Interviewer: The target is 2,4-dihydroxyhept-2-ene-1,7-dioic acid aldolase from Alphaproteobacteria, with this sequence: MMEATGHFATEHGQKYLAQLCKHFSHKIEVEYSERHGECRFEIGTAVLDAEPGALAIKVAAEDAERLHQVKAVVEDHLVRFAFREPGRSVNWSA

The starting minibinder is: QFFENFDDLSEEQREEIFDTYFADYFDEFVKYLESQGLPPEFSDRNFFDFLKKDVPEYKKILSEI

This is the structural model for those sequences.
Amino acid sequence: MMEATGHFATEHGQKYLAQLCKHFSHKIEVEYSERHGECRFEIGTAVLDAEPGALAIKVAAEDAERLHQVKAVVEDHLVRFAFREPGRSVNWSA
Amino acid sequence: QFFENFDDLSEEQREEIFDTYFADYFDEFVKYLESQGLPPEFSDRNFFDFLKKDVPEYKKILSEI
């Protein structure tokens, strides 16, 4: 099991968390509240936590390729949702 | 009627429309942009135009802002 943690610097973390979780809930199993979300993709999992000044993202998958895919899915949607904050990206620890 | 034109909306109203409904229409909105030959860049104006053209319930959506 491989894991990574990322942070997306923003004052709108609760908004993006809700938008991501609502969107993914049409496709996969999602549980979420105002500040916490869990998305269970077939290829791995993503856990979202809205923090002051950031959206924290924790991803897990069985191998590096699946981990890369989970990172990409979450980040690609997040930056599109955050189009009013252009040029931002997730700062991944791994 | 009051909200039939994008230019009549305040910035807050434009953002509220997008932020409230975008997650439910993401895939359809992407297809709309492709069908119009538009760049893949999202905007409040393009989302508003998408709602009016392709979403049958758009009047209800616009009346709720």
């Amino acid at each position: 099991m491989m894991e990574a943690t990322g942070h997306f610097a923003t004052e709108h973390g609760q908004k993006y968390l809700a938008q991501l979780c609502k969107h993914f809930s049409h496709k996969i199993e999602v549980e979420y509240s105002e500040r916490h979300g869990e998305c269970r993709f077939e290829i791995g999992t993503a856990v979202l936590d809205a923090e002051p000044g950031a959206l924290a993202i924790k991803v897990a998958a069985e191998d590096a390729e699946r981990l890369h895919q989970v990172k990409a899915v979450v980040e690609d949607h997040l930056v599109r949702f955050a189009f009013r904050e252009p040029g931002r990206s997730v700062n991944w620890s791994a | 009627q009051f909200f039939e034109n994008f230019d009549d909306l305040s910035e807050e109203q434009r953002e509220e429309i997008f932020d409230t409904y975008f997650a439910d229409y993401f895939d359809e909105f992407v297809k709309y942009l492709e069908s119009q030959g538009l760049p893949p860049e999202f905007s409040d104006r393009n989302f508003f135009d998408f709602l009016k053209k392709d979403v049958p319930e758009y009047k209800k959506i616009l009346s709720e802002i």

Designer: Every structure here, and the effect of each substitution, is inferred from computer predictions rather than measured.

Interviewer: The first candidate changes binder Ala23 to Met and Phe42 to Ile. What happens?

Designer: Ala23, in the first helix, rests against target Gln19, Lys22 and His23, while Phe42, in a loop, lies on target Arg80 and Phe83. The modelled interaction gets weaker, and the binder's placement becomes uncertain. Methionine may crowd a snug site, or isoleucine may cover less surface than the ring. The starting design remains the current lead.

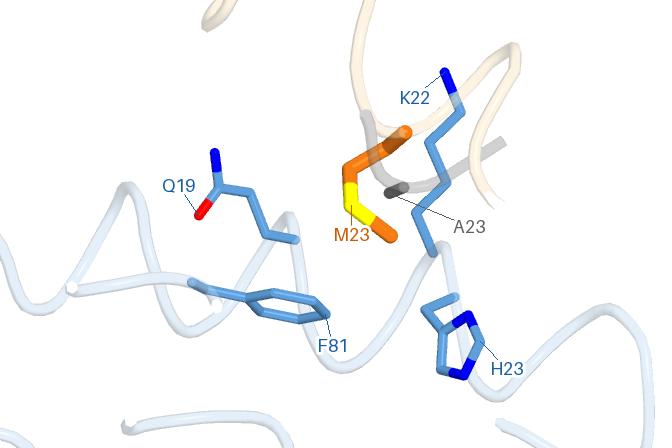
Binder Ala23 to Met, with the old side chain gray, the new one orange, and target Gln19, Lys22, His23 and Phe81 blue. These views use one predicted model apiece and draw its polar contacts as dashes; a bond that most other predictions lack is treated as absent in the text.

Interviewer: What about binder Ile17 to Leu?

Designer: Ile17 is in the first helix and has no consistent contact with the target. Predicted affinity is about the same, so the substitution is not kept. Leucine makes no lasting contact either, which probably explains why this conservative swap matters little.

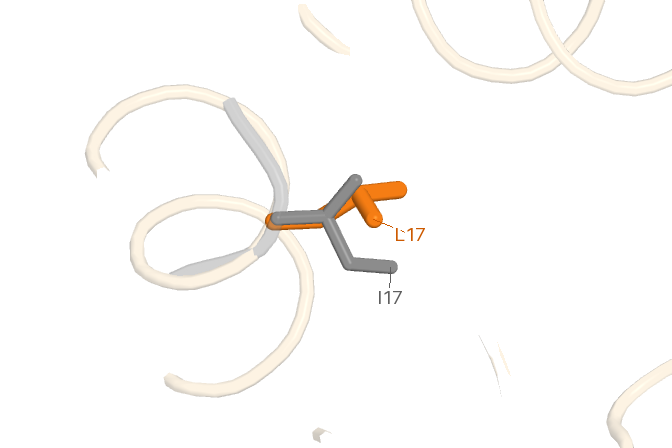
Binder Ile17 to Leu, with no target residue near enough to draw.

Interviewer: And binder Phe22 to His, in the same helix?

Designer: Phe22 leans on target Phe81. This candidate scores about level with the current lead, which stays. Histidine keeps that contact and also reaches target Gln19, suggesting that a more polar ring can serve here.

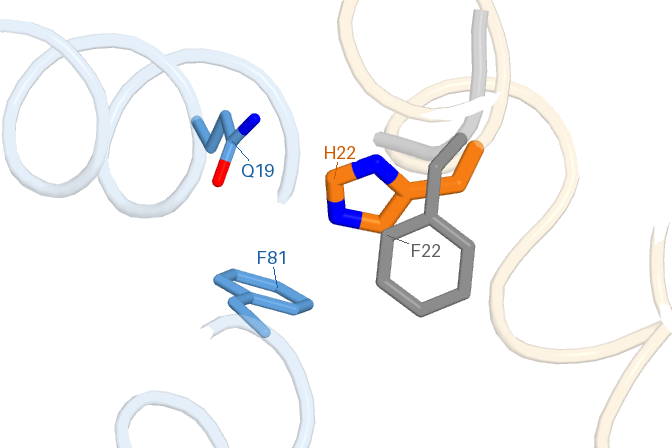
Binder Phe22 to His, beside target Gln19 and Phe81.

Interviewer: How do binder Phe18 to Leu and Asp19 to Gly fare together?

Designer: Both are in the first helix. Phe18 touches target Phe83, while Asp19 forms salt bridges with target Lys15 and Arg84 and a backbone hydrogen bond to target Gln19. Predicted affinity is far lower, and no reliable arrangement emerges. The lost ring, the lost charge and glycine's tendency to loosen helices could all contribute.

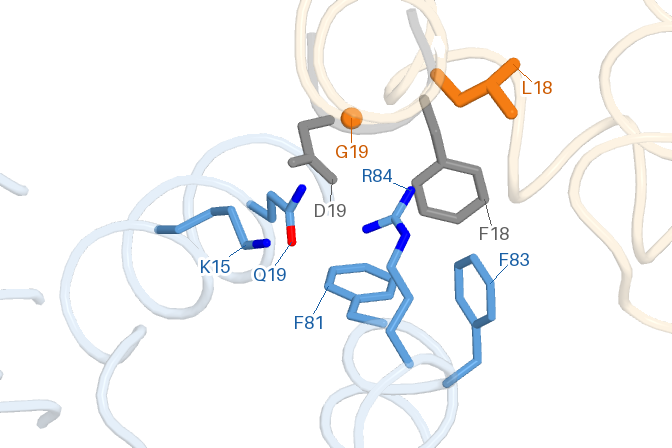
Binder Phe18 to Leu and Asp19 to Gly, laid onto the earlier pose near target Lys15, Gln19, Phe83 and Arg84.

Interviewer: Suppose the substitutions are binder Asp19 to Asn and Asp27 to Ser.

Designer: Asp19 pairs with target Lys15 and Arg84, and Asp27, further along the helix, with target Lys27. The combination is predicted to destabilize the complex greatly, leaving the new contacts unclear. Both replacements are polar but neutral, so lost charge attraction is a likely cause, though neither position can be singled out.

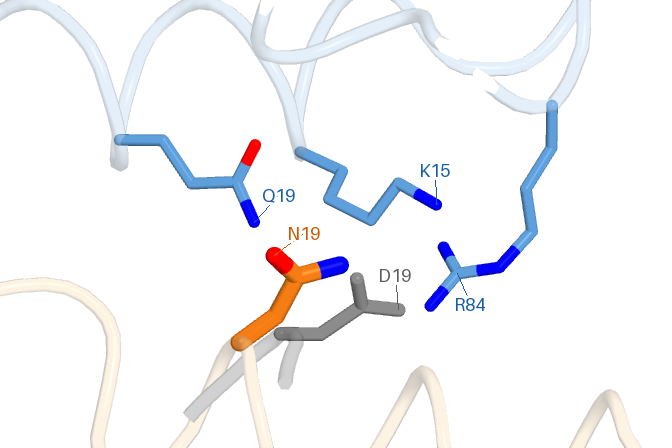
Binder Asp19 to Asn, overlaid on the earlier pose with target Lys15, Gln19 and Arg84.

Interviewer: What comes of binder Asp24 to Trp with Asp44 to Gln?

Designer: Asp24, in the first helix, makes a salt bridge with target Lys22 and a hydrogen bond to target His26. Asp44, in the second, pairs with target Arg84. The candidate scores below the current lead and has no dependable docking position. Giving up these salt bridges may be the cost.

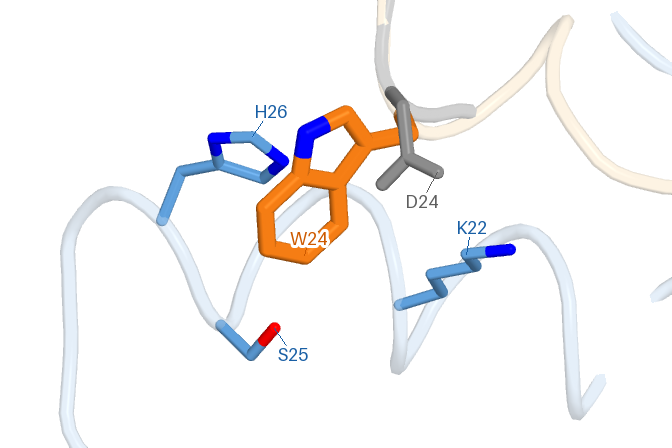
Binder Asp24 to Trp, near target Lys22, Ser25 and His26.

Interviewer: What does binder Phe18 to Val do on its own?

Designer: It removes the ring that meets target Phe83, and the modelled interaction gets much weaker. The binder can no longer be placed with confidence. Valine is probably too short to fill that space, and its branched shape is also less suited to a helix.

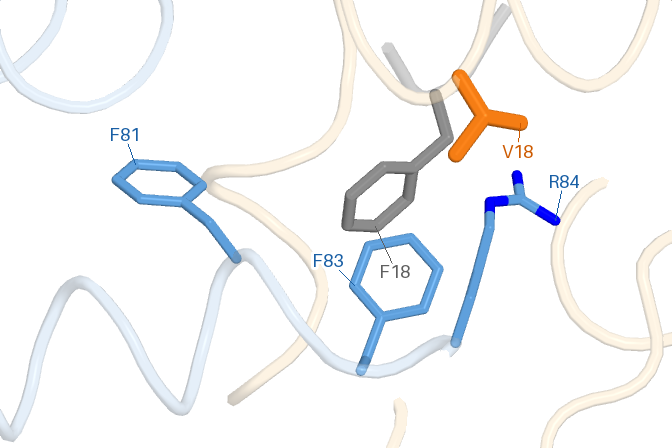
Binder Phe18 to Val, with target Phe81, Phe83 and Arg84.

Interviewer: And binder Asp19 to Trp?

Designer: This replaces the acid that bridges target Lys15 and Arg84, and it is expected to reduce affinity sharply. Where the tryptophan settles is uncertain. With the rest of the binder unchanged, it apparently cannot make up for the lost charge pairing.

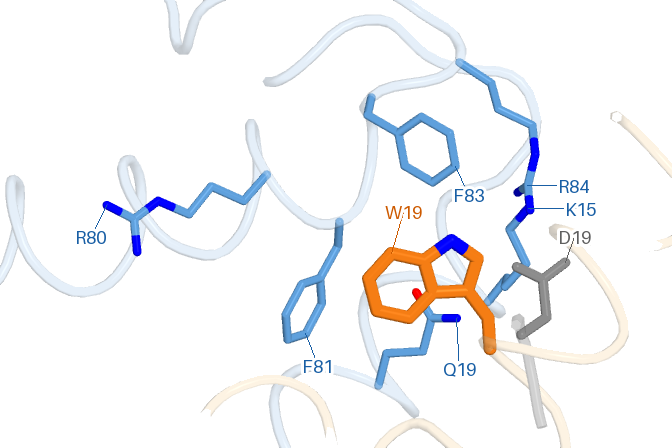
Binder Asp19 to Trp, laid onto the earlier pose among target Lys15, Gln19, Phe81 and Arg84.

Interviewer: How about binder Glu15 to Tyr?

Designer: Glu15, in the first helix, lies against target Arg84. The candidate scores far below the current lead, without a trustworthy bound arrangement. A flexible acid probably suits this positively charged neighbourhood better than a bulky neutral ring.

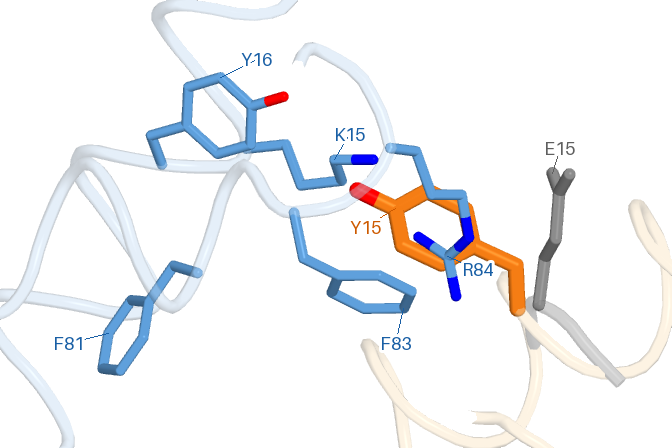
Binder Glu15 to Tyr, superimposed on the earlier pose near target Lys15, Tyr16, Phe83 and Arg84.

Interviewer: What follows from binder Asp24 to Glu plus Asp44 to Leu?

Designer: Asp24 engages target Lys22 and His26, and Asp44 engages target Arg84. Predicted affinity is lower, and the new contacts are unresolved. Glutamate keeps its charge while leucine cannot form a salt bridge, so position 44 is the likelier cause, but this pair does not isolate it.

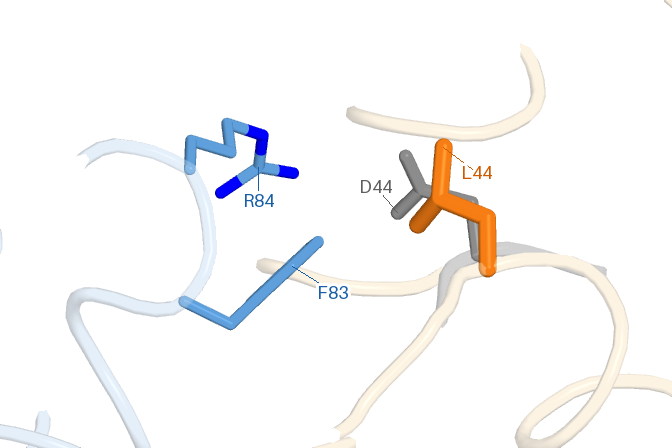
Binder Asp44 to Leu, beside target Phe83 and Arg84.

Interviewer: Take binder Phe18 to Val together with Phe42 to Tyr.

Designer: Both original rings touch target Phe83, and Phe42 also meets target Arg80. The pair is predicted to destabilize the complex severely, and no clear placement remains. The valine alone already carries a large predicted penalty, so this says little about tyrosine except that it provides no rescue.

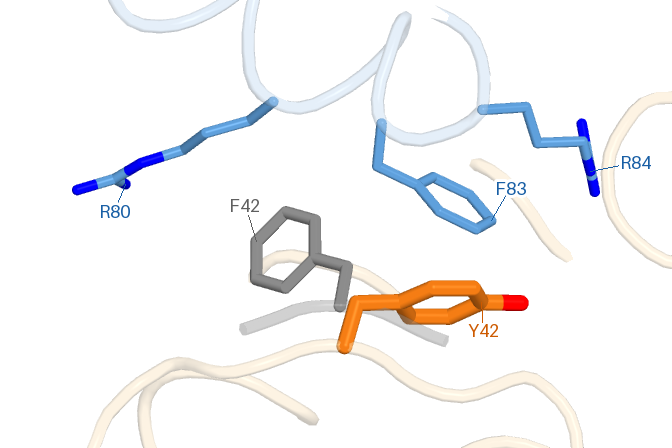
Binder Phe42 to Tyr, overlaid on the earlier pose with target Arg80, Phe83 and Arg84.

Interviewer: What about binder Phe26 to Leu?

Designer: Phe26 reaches from the first helix to target His23, His77, Arg80 and Phe81. The modelled interaction is essentially unchanged, and the current lead stays. Leucine retains only target His23 and Phe81, which suggests that hydrophobic contact with those residues is enough here.

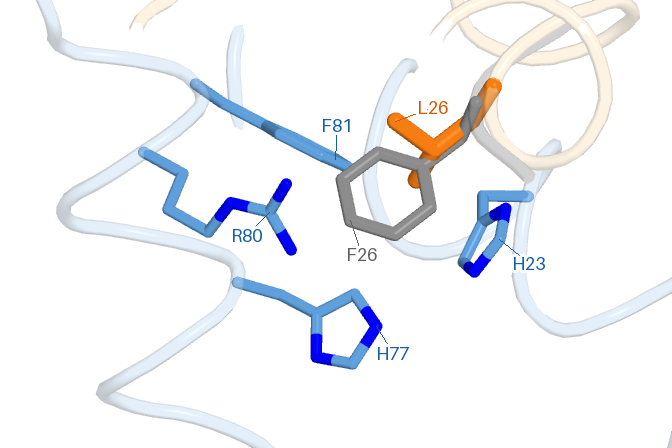
Binder Phe26 to Leu, among target His23, His77, Arg80 and Phe81.

Interviewer: And binder Phe18 to Trp combined with Asp19 to Trp?

Designer: Phe18 sits on target Phe83, and Asp19 pairs with target Lys15 and Arg84. Predicted affinity roughly matches the current lead, so neither substitution is carried forward. Binder Trp18 spreads over target Phe81, Phe83 and Arg84, with hydrogen bonds involving backbone atoms to target Gln19 and Phe81. Binder Trp19 meets target His12, Lys15, Tyr16 and Gln19. Since Asp19 to Trp alone fares so poorly, the larger ring at 18 appears to compensate, perhaps by letting broad packing replace the salt bridges.

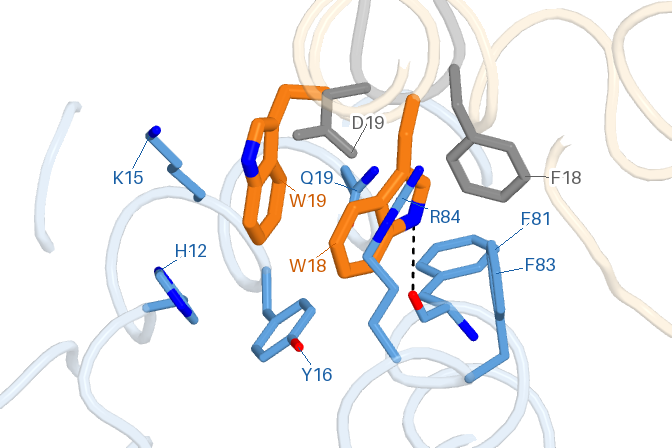
Binder Phe18 to Trp and Asp19 to Trp, with target His12, Lys15, Tyr16, Gln19, Phe81, Phe83 and Arg84.

Interviewer: How does binder Asp19 to Leu with Asp44 to Ala compare?

Designer: Both aspartates pair with target Arg84, and Asp19 with target Lys15 as well. The modelled interaction becomes far weaker, with the binder's position in doubt. Plausibly these nonpolar replacements leave the target's charges unpartnered and offer too little packing in return.

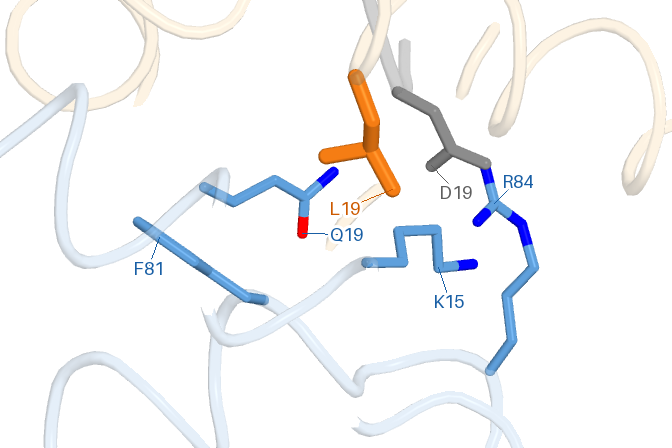
Binder Asp19 to Leu, laid onto the earlier pose near target Lys15, Gln19, Phe81 and Arg84.

Interviewer: What happens with binder Arg14 to Gln and Glu16 to Lys?

Designer: Both are in the first helix, where Arg14 only grazes target Arg84 and Glu16 has no regular target partner. Predicted affinity is much higher, and this candidate becomes the current lead. Gln14 still just brushes that arginine and Lys16 makes no consistent contact, but their neighbours shift. Binder Glu15 trades packing against target Arg84 for a salt bridge with target Lys15, and binder Phe18 gains target Lys15 and Gln19. Binder Asp19 loses its packing against target Lys15 and its salt bridge with target Arg84.

These contacts do not readily explain so large a gain. Removing a positive charge near target Arg84 may ease repulsion, but neither substitution can be credited alone.

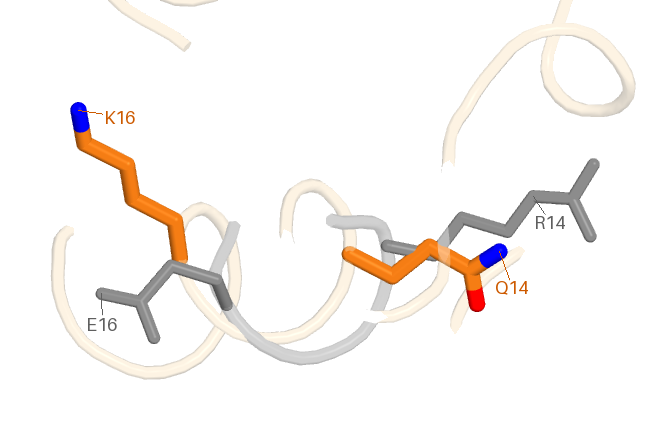
Binder Arg14 to Gln and Glu16 to Lys, with no target residue close enough to show.

Interviewer: On that background, what does binder Asp44 to Gln do?

Designer: Asp44 here touches target Phe83 and forms a salt bridge with target Arg84. The substitution is expected to reduce affinity greatly, and it leaves no convincing bound structure. As a single change, it suggests that a neutral amide cannot stand in for this acid.

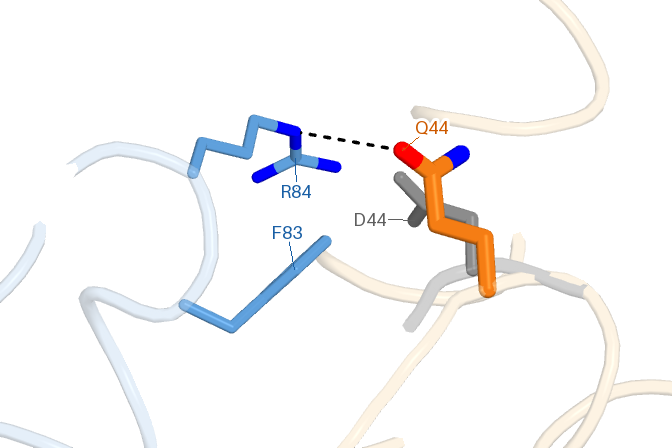
Binder Asp44 to Gln, next to target Phe83 and Arg84.

Interviewer: And binder Phe26 to Gln with Asp27 to Gln?

Designer: Phe26 nestles among target His23, His77, Arg80 and Phe81, while Asp27 pairs with target Lys27. This candidate scores far below the current lead, and its contacts cannot be assigned reliably. Leucine is tolerated at 26 in the starting design, so the likely trouble is lost hydrophobic character there, the lost charge at 27, or both.

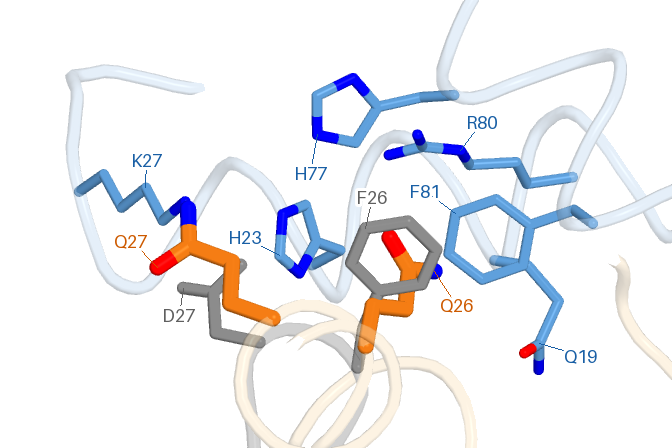
Binder Phe26 to Gln and Asp27 to Gln, overlaid on the earlier pose with target His23, Lys27, His77, Arg80 and Phe81.

Interviewer: What about binder Ala23 to Asp?

Designer: Ala23 rests against target Gln19, Lys22 and His23, with a backbone hydrogen bond to that histidine. The substitution is predicted to stabilize the complex and joins the current lead. Asp23 lies against target Lys22 and His26 and hydrogen bonds to the latter. Binder Glu15 returns from target Lys15 to target Arg84, adding a backbone hydrogen bond, and binder Asp19 regains its salt bridge with that arginine. Binder Phe18 lets go of target Lys15 and Gln19. A short acid probably suits this spot because it accepts a hydrogen bond in positively charged surroundings.

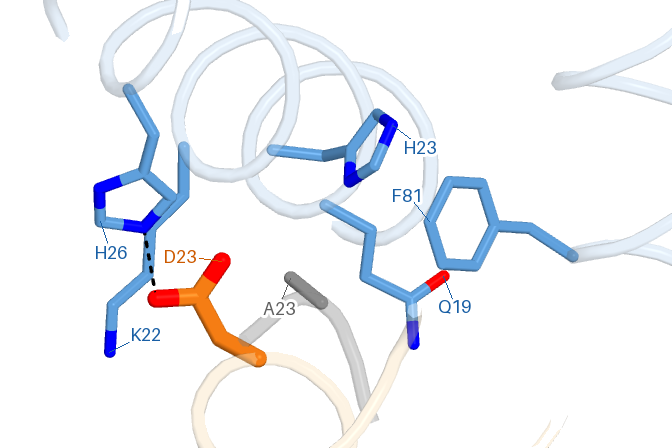
Binder Ala23 to Asp, with target Gln19, Lys22, His23, His26 and Phe81.

Interviewer: Which design ranks best overall?

Designer: The binder carrying Arg14 to Gln, Glu16 to Lys and Ala23 to Asp. Its predicted affinity is far higher than the starting design's, and its interface is modelled with confidence. Its sequence is: QFFENFDDLSEEQQEKIFDTYFDDYFDEFVKYLESQGLPPEFSDRNFFDFLKKDVPEYKKILSEI

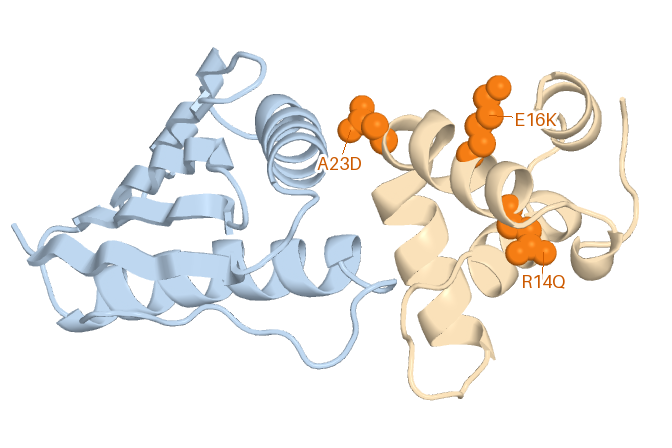
The final complex, with the target pale blue, the binder pale orange, and the changed side chains Gln14, Lys16 and Asp23 as orange spheres.

Interviewer: What does this target want from a binder?

Designer: The predictions favor hydrophobic side chains over target Phe81 and Phe83, surrounded by acids facing the target's lysines and Arg84. Binder Phe18, Phe22, Phe26 and Phe42 supply the packing. Position 18 appears to need a large aromatic ring, whereas histidine at 22 and leucine at 26 are each tolerated in the starting design.

Among the acids, binder Glu15, Asp19 and Asp44 converge on target Arg84, with Asp19 also reaching target Lys15. Binder Asp23 hydrogen bonds to target His26, and binder Asp27 pairs with target Lys27, although positions 27 and 42 are never varied alone. Binder Gln14 and Lys16 are favored as a pair despite making little direct contact.

The predictions argue against shrinking binder position 18, putting glutamine at both 26 and 27, or removing the charge at 15, 19 or 44. The exception is tryptophan at both 18 and 19, which only breaks even.